# Mutational analysis of a minibinder against a CesT family chaperone

A surface that mixes hydrophobic side chains with acidic ones poses a problem of balance: a binder must cover the nonpolar groups without stripping water from charges it cannot compensate. The site considered here, on a Tir chaperone protein (CesT) family protein from *Succinivibrio*, is such a surface, with largely nonpolar strands bordered by loops rich in aspartate, glutamate and asparagine.

The target sequence, which may be one domain of the protein, is: MSLFASIIKELSELMELNIEVDANDSCLLEFGSLIITLQYRQAEDDIAIFSVVTDPEKISTLSESVLRAALCLSYNGTGTGMNFIGLLNENLVLTNYIPVEGITAEELLQRIYTFSQSAQNVHDSLIVMSNPNLKNKSSANSVSENDLDPMNFMSV

The starting minibinder, 66 residues long, is: DELREALRRAGGDDLSDEEIERIEELLKTVPALEIGAQFGLSAKQTKAVEEVSREEYPERFAVIDQ

Co-folded model of the target and the binder:
Amino acid sequence: MSLFASIIKELSELMELNIEVDANDSCLLEFGSLIITLQYRQAEDDIAIFSVVTDPEKISTLSESVLRAALCLSYNGTGTGMNFIGLLNENLVLTNYIPVEGITAEELLQRIYTFSQSAQNVHDSLIVMSNPNLKNKSSANSVSENDLDPMNFMSV
Amino acid sequence: DELREALRRAGGDDLSDEEIERIEELLKTVPALEIGAQFGLSAKQTKAVEEVSREEYPERFAVIDQ
């Protein structure tokens, strides 16, 4: 049994789930509408954790407004929960890397749940920020986009 | 088969029989995102591959209760 398979076996026991490790040292976790993939990378001795954050039924194309929203969320890392947004083919993918050395199943579980919350937030934010109807609803109390008004820039 | 029809509905593009067979084998062990990248599938087609994978190999997906 590989080290990765051992860690996943402990994680499975902790979560009371059967988590299958495939022949490529990958696992698939389903959190509601999101699929989160764990992929052991032997050369780096880490776990790549990633999820597609664009639902093609709600975001049919990677328009300028979607890509601009992704860049806004990536500013200083807080909109992504300190995870990376990347582009693979026609998908935006949230990604991070978890070193394996010294990790416990409890720590891995915490990282997975934190990542899932960030992925859900990015998914929802991309829908809202890229949809004119949802932007209009949210702008009743404030401006929901980057505002070029000089007064806003003066405060920072 | 189910995969060919799902891909056709998602994009209308035809993949060769060889490409379909290869995707069917990859579904057993490779995440749909990577399959989509390898075969140049659209986002809708990649999602369709994921849905077929979920249906045919549900044991690969650990479902977390909300």

All structures and effects on binding are computed rather than measured, and may be mistaken. Each mutant is made from, and compared with, the working design, meaning the best design up to that point. Mutations always refer to the binder.

## R60L

R60L is predicted to be severely damaging. The original arginine, in a binder loop, forms a salt bridge with target D22 and lies against target L28, whereas the leucine mutant cannot be placed reliably on the target. One possible reading is that a wholly nonpolar side chain is ill suited to a position beside acidic residues.

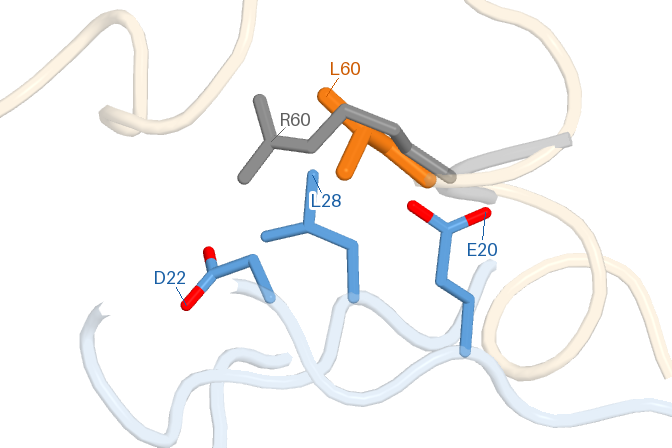
R60L laid onto the earlier design's pose near target E20, D22 and L28, with the old side chain in gray, the new one in orange and target residues in blue. Each close-up shows one of several predicted models, with close polar atoms joined by dashes; the discussion ignores those that don't recur across predictions.

## L41Q

The L41Q mutant ranks far lower than the working design. Binder L41 lies in a loop and hydrogen bonds through its backbone to target N89; with glutamine, no dependable binding mode emerges. Glutamine has the same backbone groups, so that bond alone does not explain the result. The leucine side chain may instead hold the loop in position through hydrophobic packing.

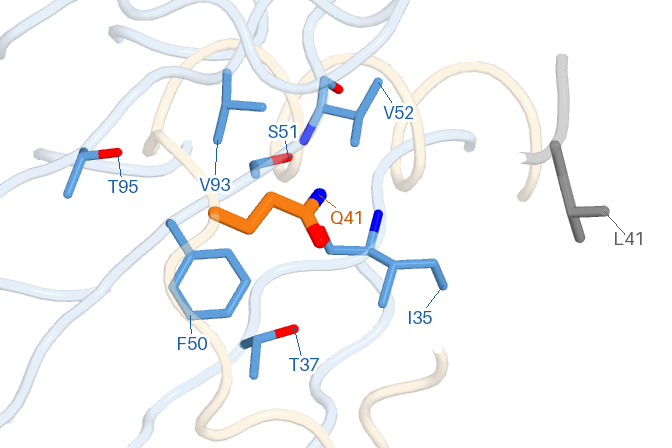
L41Q superimposed on the earlier pose, with target residues including I35, F50, V52 and V93.

## F61K

A large predicted loss follows from F61K. The phenylalanine extends from a binder loop onto target L28 and I35, both aliphatic strand residues, and its replacement leaves the arrangement of the complex uncertain. Lysine probably suits this patch poorly because it offers no broad hydrophobic face and carries a charge that is costly to remove from water.

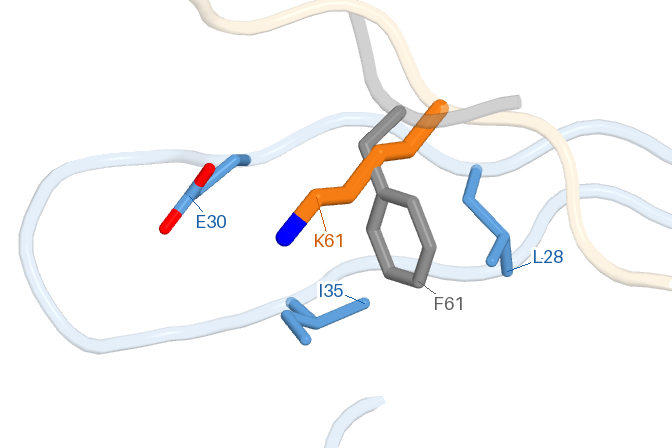
F61K beside target L28, E30 and I35.

## E59Y

E59Y is predicted to be tolerated, with no clear change in rank, and is not carried forward. The loop glutamate sits close to the like charge of target E20, while tyrosine rests against that residue. Relieving the apparent repulsion may count for little because water already screens the carboxylates.

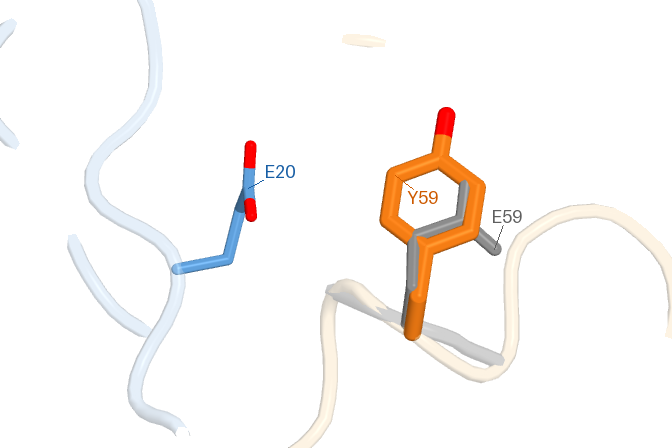
E59Y next to target E20.

## L27I

The L27I mutant ranks about level with the working design, which stays as it is. Neither isomer at this position in binder helix 2 keeps a persistent contact with the target. Elsewhere, binder R54 adds packing against target E30, without evident benefit.

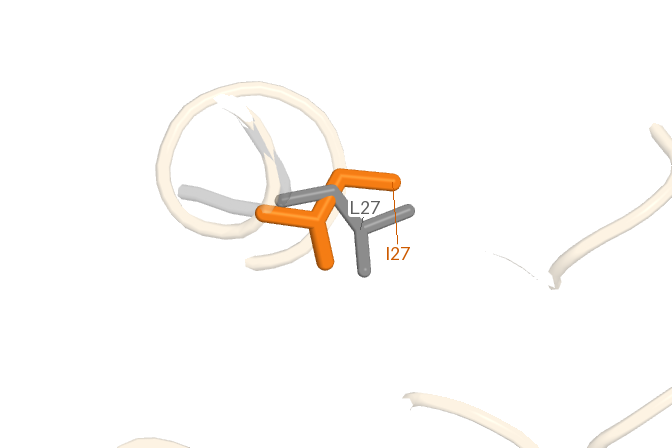
L27I, with no target residue near enough to be drawn.

## F61M

F61M ranks lower than the working design. Methionine preserves the contacts of phenylalanine with target L28 and I35 and also reaches target L29 and E30, but binder P31 loses its contact with L28. Touching more residues therefore need not improve a design. Together with F61K, this suggests that the flat, rigid ring fills the space better than a flexible chain, even a hydrophobic one.

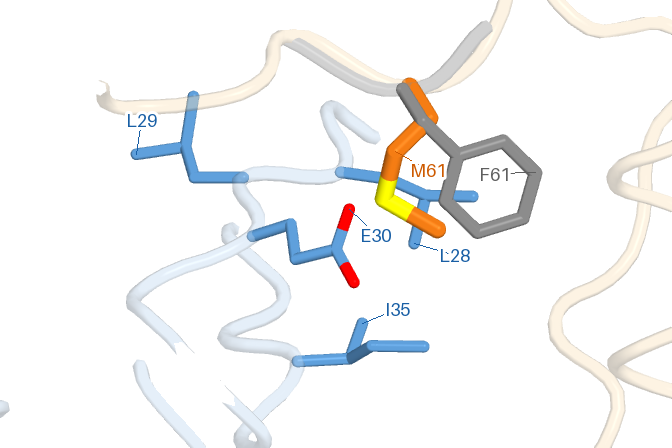
F61M with target L28, L29, E30 and I35.

## P31E

For P31E, the prediction is a heavy loss. The loop proline lies against target L28, and the glutamate mutant has no well-defined position on the target. The mutation both frees a constrained backbone and puts a carboxylate beside a leucine. Either could be responsible, and this mutant does not separate them.

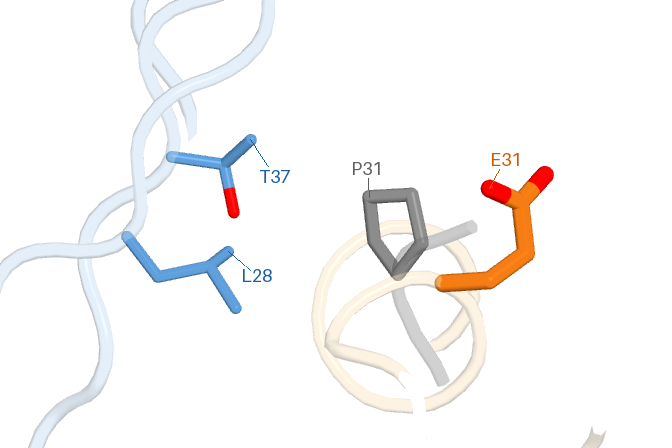
P31E laid onto the earlier pose, near target L28 and T37.

## I64N

I64N is predicted to be damaging. In the binder's C-terminal loop, isoleucine contacts target M15, E30, F31 and Y113 and forms a main-chain hydrogen bond with E30. Asparagine retains that bond but, of the packing, only the contact with F31. The loss thus appears to come from placing a polar amide among largely hydrophobic neighbors.

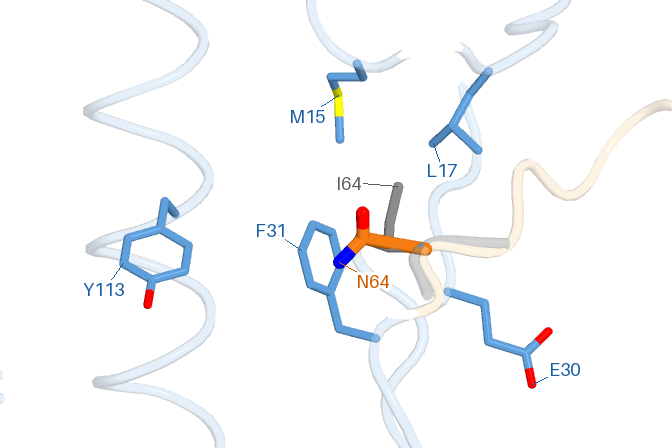
I64N among target M15, L17, E30, F31 and Y113.

## T29R

T29R leaves the ranking essentially unchanged and is not retained. The loop threonine uses its backbone to hydrogen bond with target N24, whereas arginine only grazes target D22 and N24. The new positive charge forms no salt bridge despite the nearby aspartate, and the original bond seems dispensable in this mutant.

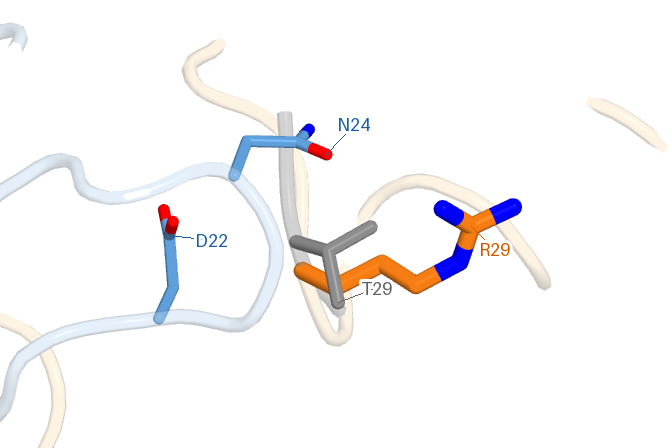
T29R near target D22 and N24.

## L33G

The L33G mutant falls far below the working design in rank. From binder helix 3, leucine nestles among target F50, V52, L88, N91 and V93; with glycine, no convincing complex is predicted. Removing the side chain probably leaves this mostly hydrophobic patch uncovered, and the flexibility of glycine may also weaken the helix.

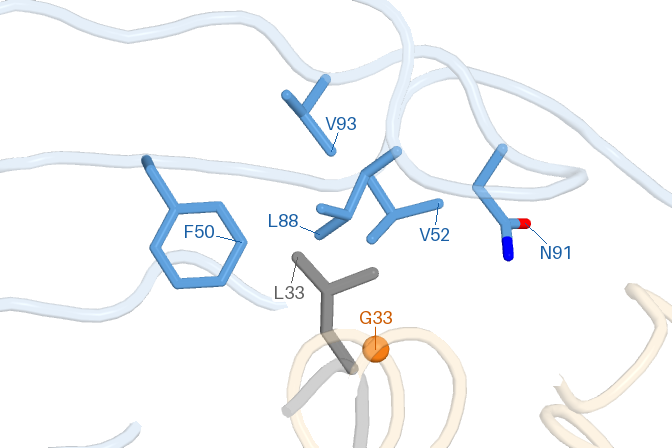
L33G with target F50, V52, L88, N91 and V93.

## R60P

R60P brings a large predicted loss. As with leucine, the salt bridge to target D22 and the contact with target L28 give way to an uncertain binding mode. Both replacements lack a polar side chain, which may be their shared defect. Proline also removes the backbone NH and restricts the shape of the loop.

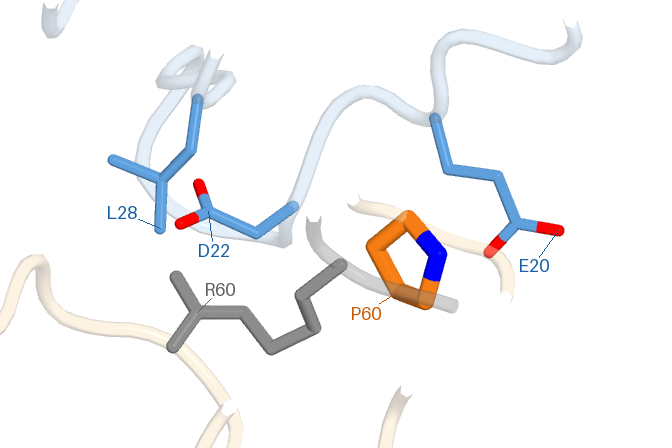
R60P beside target E20, D22 and L28.

## E50Q

E50Q is predicted to be advantageous, and this mutant becomes the working design. Glutamate and glutamine, in binder helix 4, both lie against target I35, while binder K47 gains a salt bridge with target D55. The amide keeps nearly the same shape without the charge, which plausibly makes it easier to accommodate against an isoleucine on an acidic target.

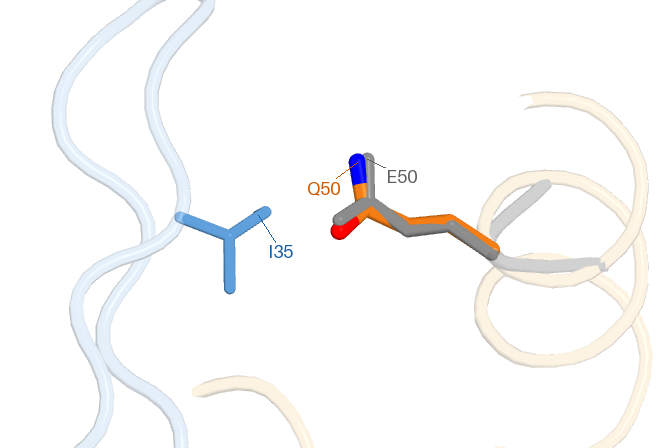
E50Q against target I35.

## D65P

Added to E50Q, D65P ranks higher and is carried forward. The aspartate in the C-terminal loop has no lasting target contact, but the proline backbone accepts a hydrogen bond from target Y113. Binder A43 also gains a backbone hydrogen bond to target E90, and binder Q66 settles against target G32. Proline may preorganize the tail, although removal of another negative charge could contribute.

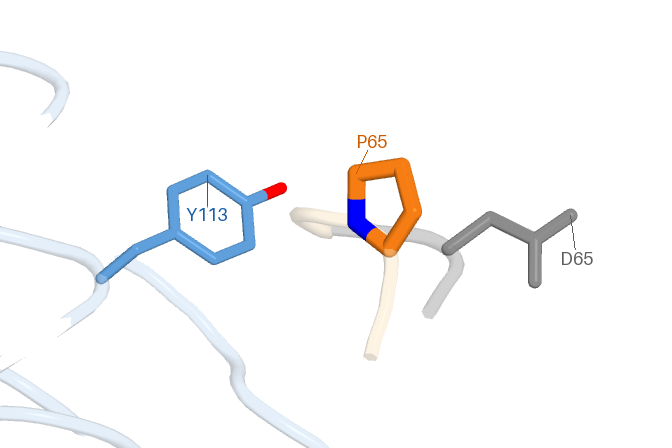
D65P next to target Y113.

## E34H

E34H yields a predicted gain, making E34H/E50Q/D65P the working design. Glutamate in binder helix 3 only brushes target Q39 and F50, whereas histidine makes a definite contact with F50. A largely neutral aromatic ring is probably a better partner for phenylalanine than a carboxylate is, and it extends the surface covered by neighboring binder L33.

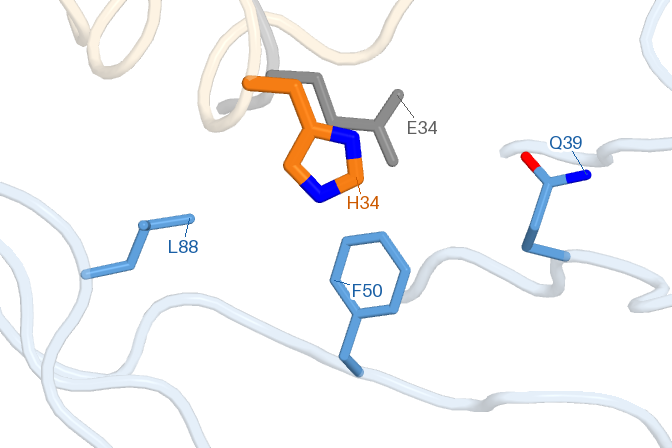
E34H with target Q39, F50 and L88.

## A6R

A6R is predicted to be neutral and is not kept. Neither alanine nor arginine at this position in binder helix 1 engages the target consistently. Binder R54 picks up packing against target E30, as it does with L27I, again with no clear effect on rank.

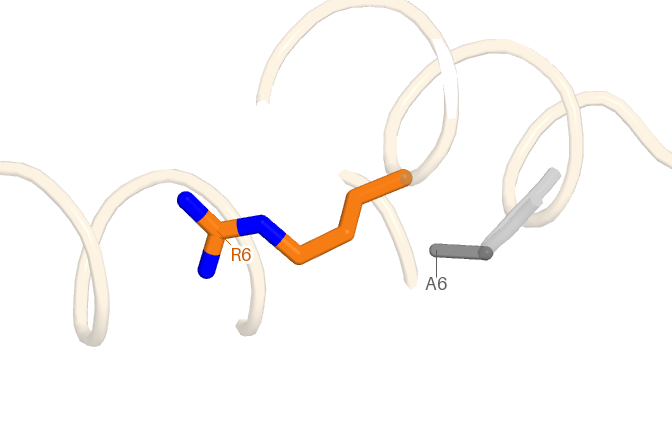
A6R, with the old binder laid onto the new pose and no target residue close enough to be drawn.

## V30H

V30H ranks much lower than the working design. Both side chains at this loop position make only glancing contact with target N24, and the differences lie elsewhere. Binder G36 and L41 lose their backbone hydrogen bonds to target N89, binder A37 gains one, and binder L33 loses contact with target N91. The bulkier ring may shift the seating of helix 3 and the loop after it.

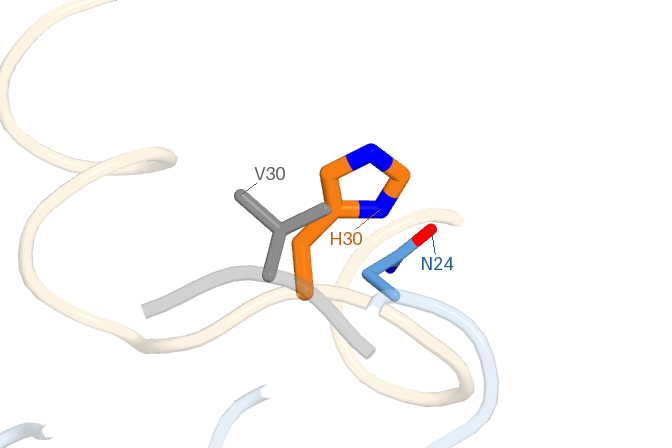
V30H near target N24.

## S42M

The prediction for S42M is strongly damaging. The loop serine has only marginal contact with target E90, yet the methionine mutant finds no reliable placement. The contacts do not explain this. Serine often caps the start of a helix, and it may do so here for binder helix 4.

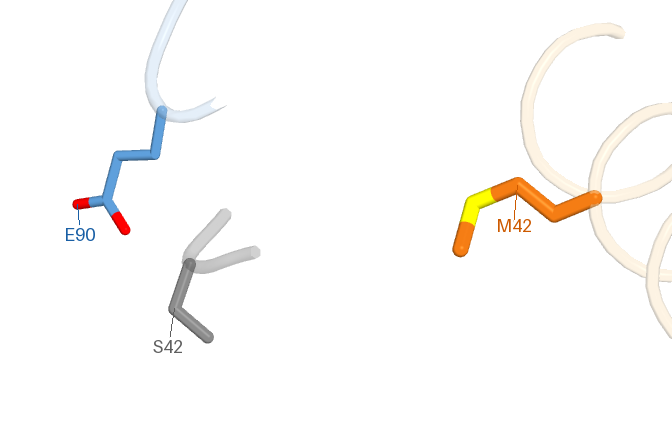
S42M superimposed on the earlier pose, beside target E90.

## I64H

I64H produces a predicted loss. In the working design, isoleucine sits against target M15, L29 and F31. Histidine keeps the F31 contact and the main-chain bond to target E30, and it both touches and hydrogen bonds to target Y113, but it gives up M15 and L29. Binder P65 also loses its bond to Y113, and binder Q66 leaves target F31 and G32. As with asparagine, polarity seems a poor substitute for aliphatic packing here.

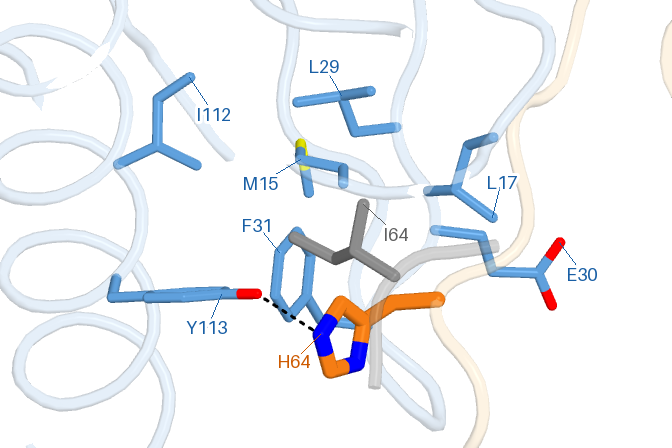
I64H among target residues including M15, L29, E30, F31 and Y113.

## R60Q

R60Q is predicted to be tolerated, ranking alongside the working design without replacing it. Glutamine gives up the salt bridge to target D22 and only skims target E20 and L28, so the bridge is not essential in this background. The contrast with leucine and proline suggests that a flexible polar side chain suffices. However, those mutants lack E34H/E50Q/D65P, which may cushion the change.

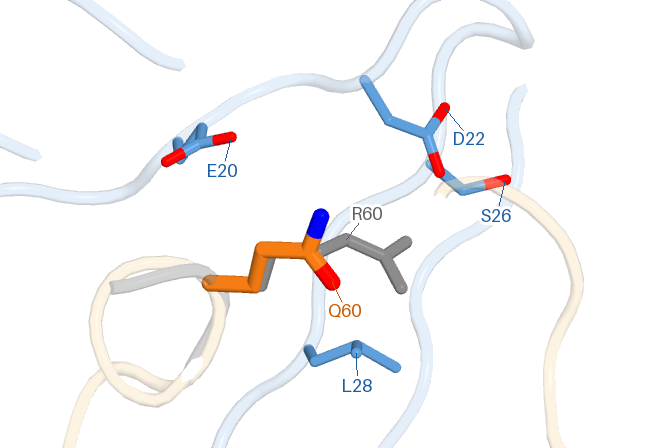
R60Q with target E20, D22, S26 and L28.

## E34H/E50Q/D65P

The best design overall is E34H/E50Q/D65P, which ranks far higher than the starting design and has a confidently predicted interface.

Its sequence is: DELREALRRAGGDDLSDEEIERIEELLKTVPALHIGAQFGLSAKQTKAVQEVSREEYPERFAVIPQ

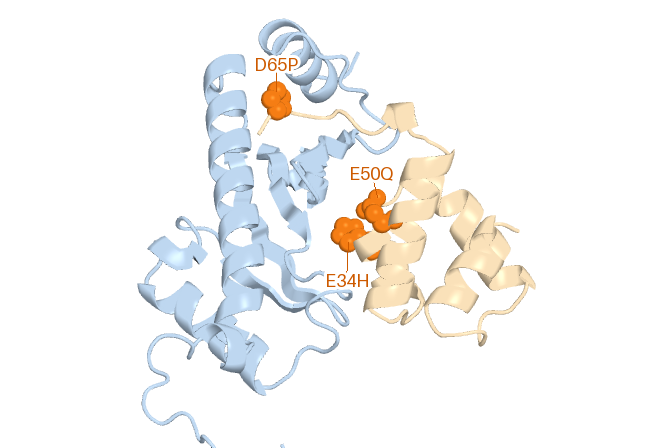
The whole final complex, with the target in pale blue, the binder in pale orange and the side chains that differ from the start as orange spheres.

## What this target asks of a binder

The predictions favor hydrophobic anchors at binder positions 33, 61 and 64. Leucine at 33 covers the patch around target F50, V52, L88 and V93, an aromatic ring at 61 spans target L28 and I35, and a branched aliphatic side chain at 64 meets target M15, L29 and F31. Backbone hydrogen bonds accompany this packing: binder A62 and I64 pair with the target strand bearing L28 and E30, while binder G36, L41 and A43 engage the target loop at N89 and E90.

Around these anchors, the predictions favor replacing selected acidic binder residues, with histidine at 34 against target F50, glutamine at 50 against target I35, and proline at 65 beside target Y113. Location appears to matter, since removing the charge at binder position 59 brings no predicted gain. Binder K47 and R54 supply salt bridges to the target's carboxylates, and position 60 accepts either arginine or glutamine.

The changes to avoid, on the same predicted evidence, are removing the side chain at binder position 33, exchanging the ring at 61 for a flexible chain, making 64 polar, and placing leucine or proline at 60. The binder loop residues V30, P31, L41 and S42 are also best preserved. Their direct contacts are modest, yet the replacement tried at each causes a large predicted loss, possibly because they hold the anchors in position.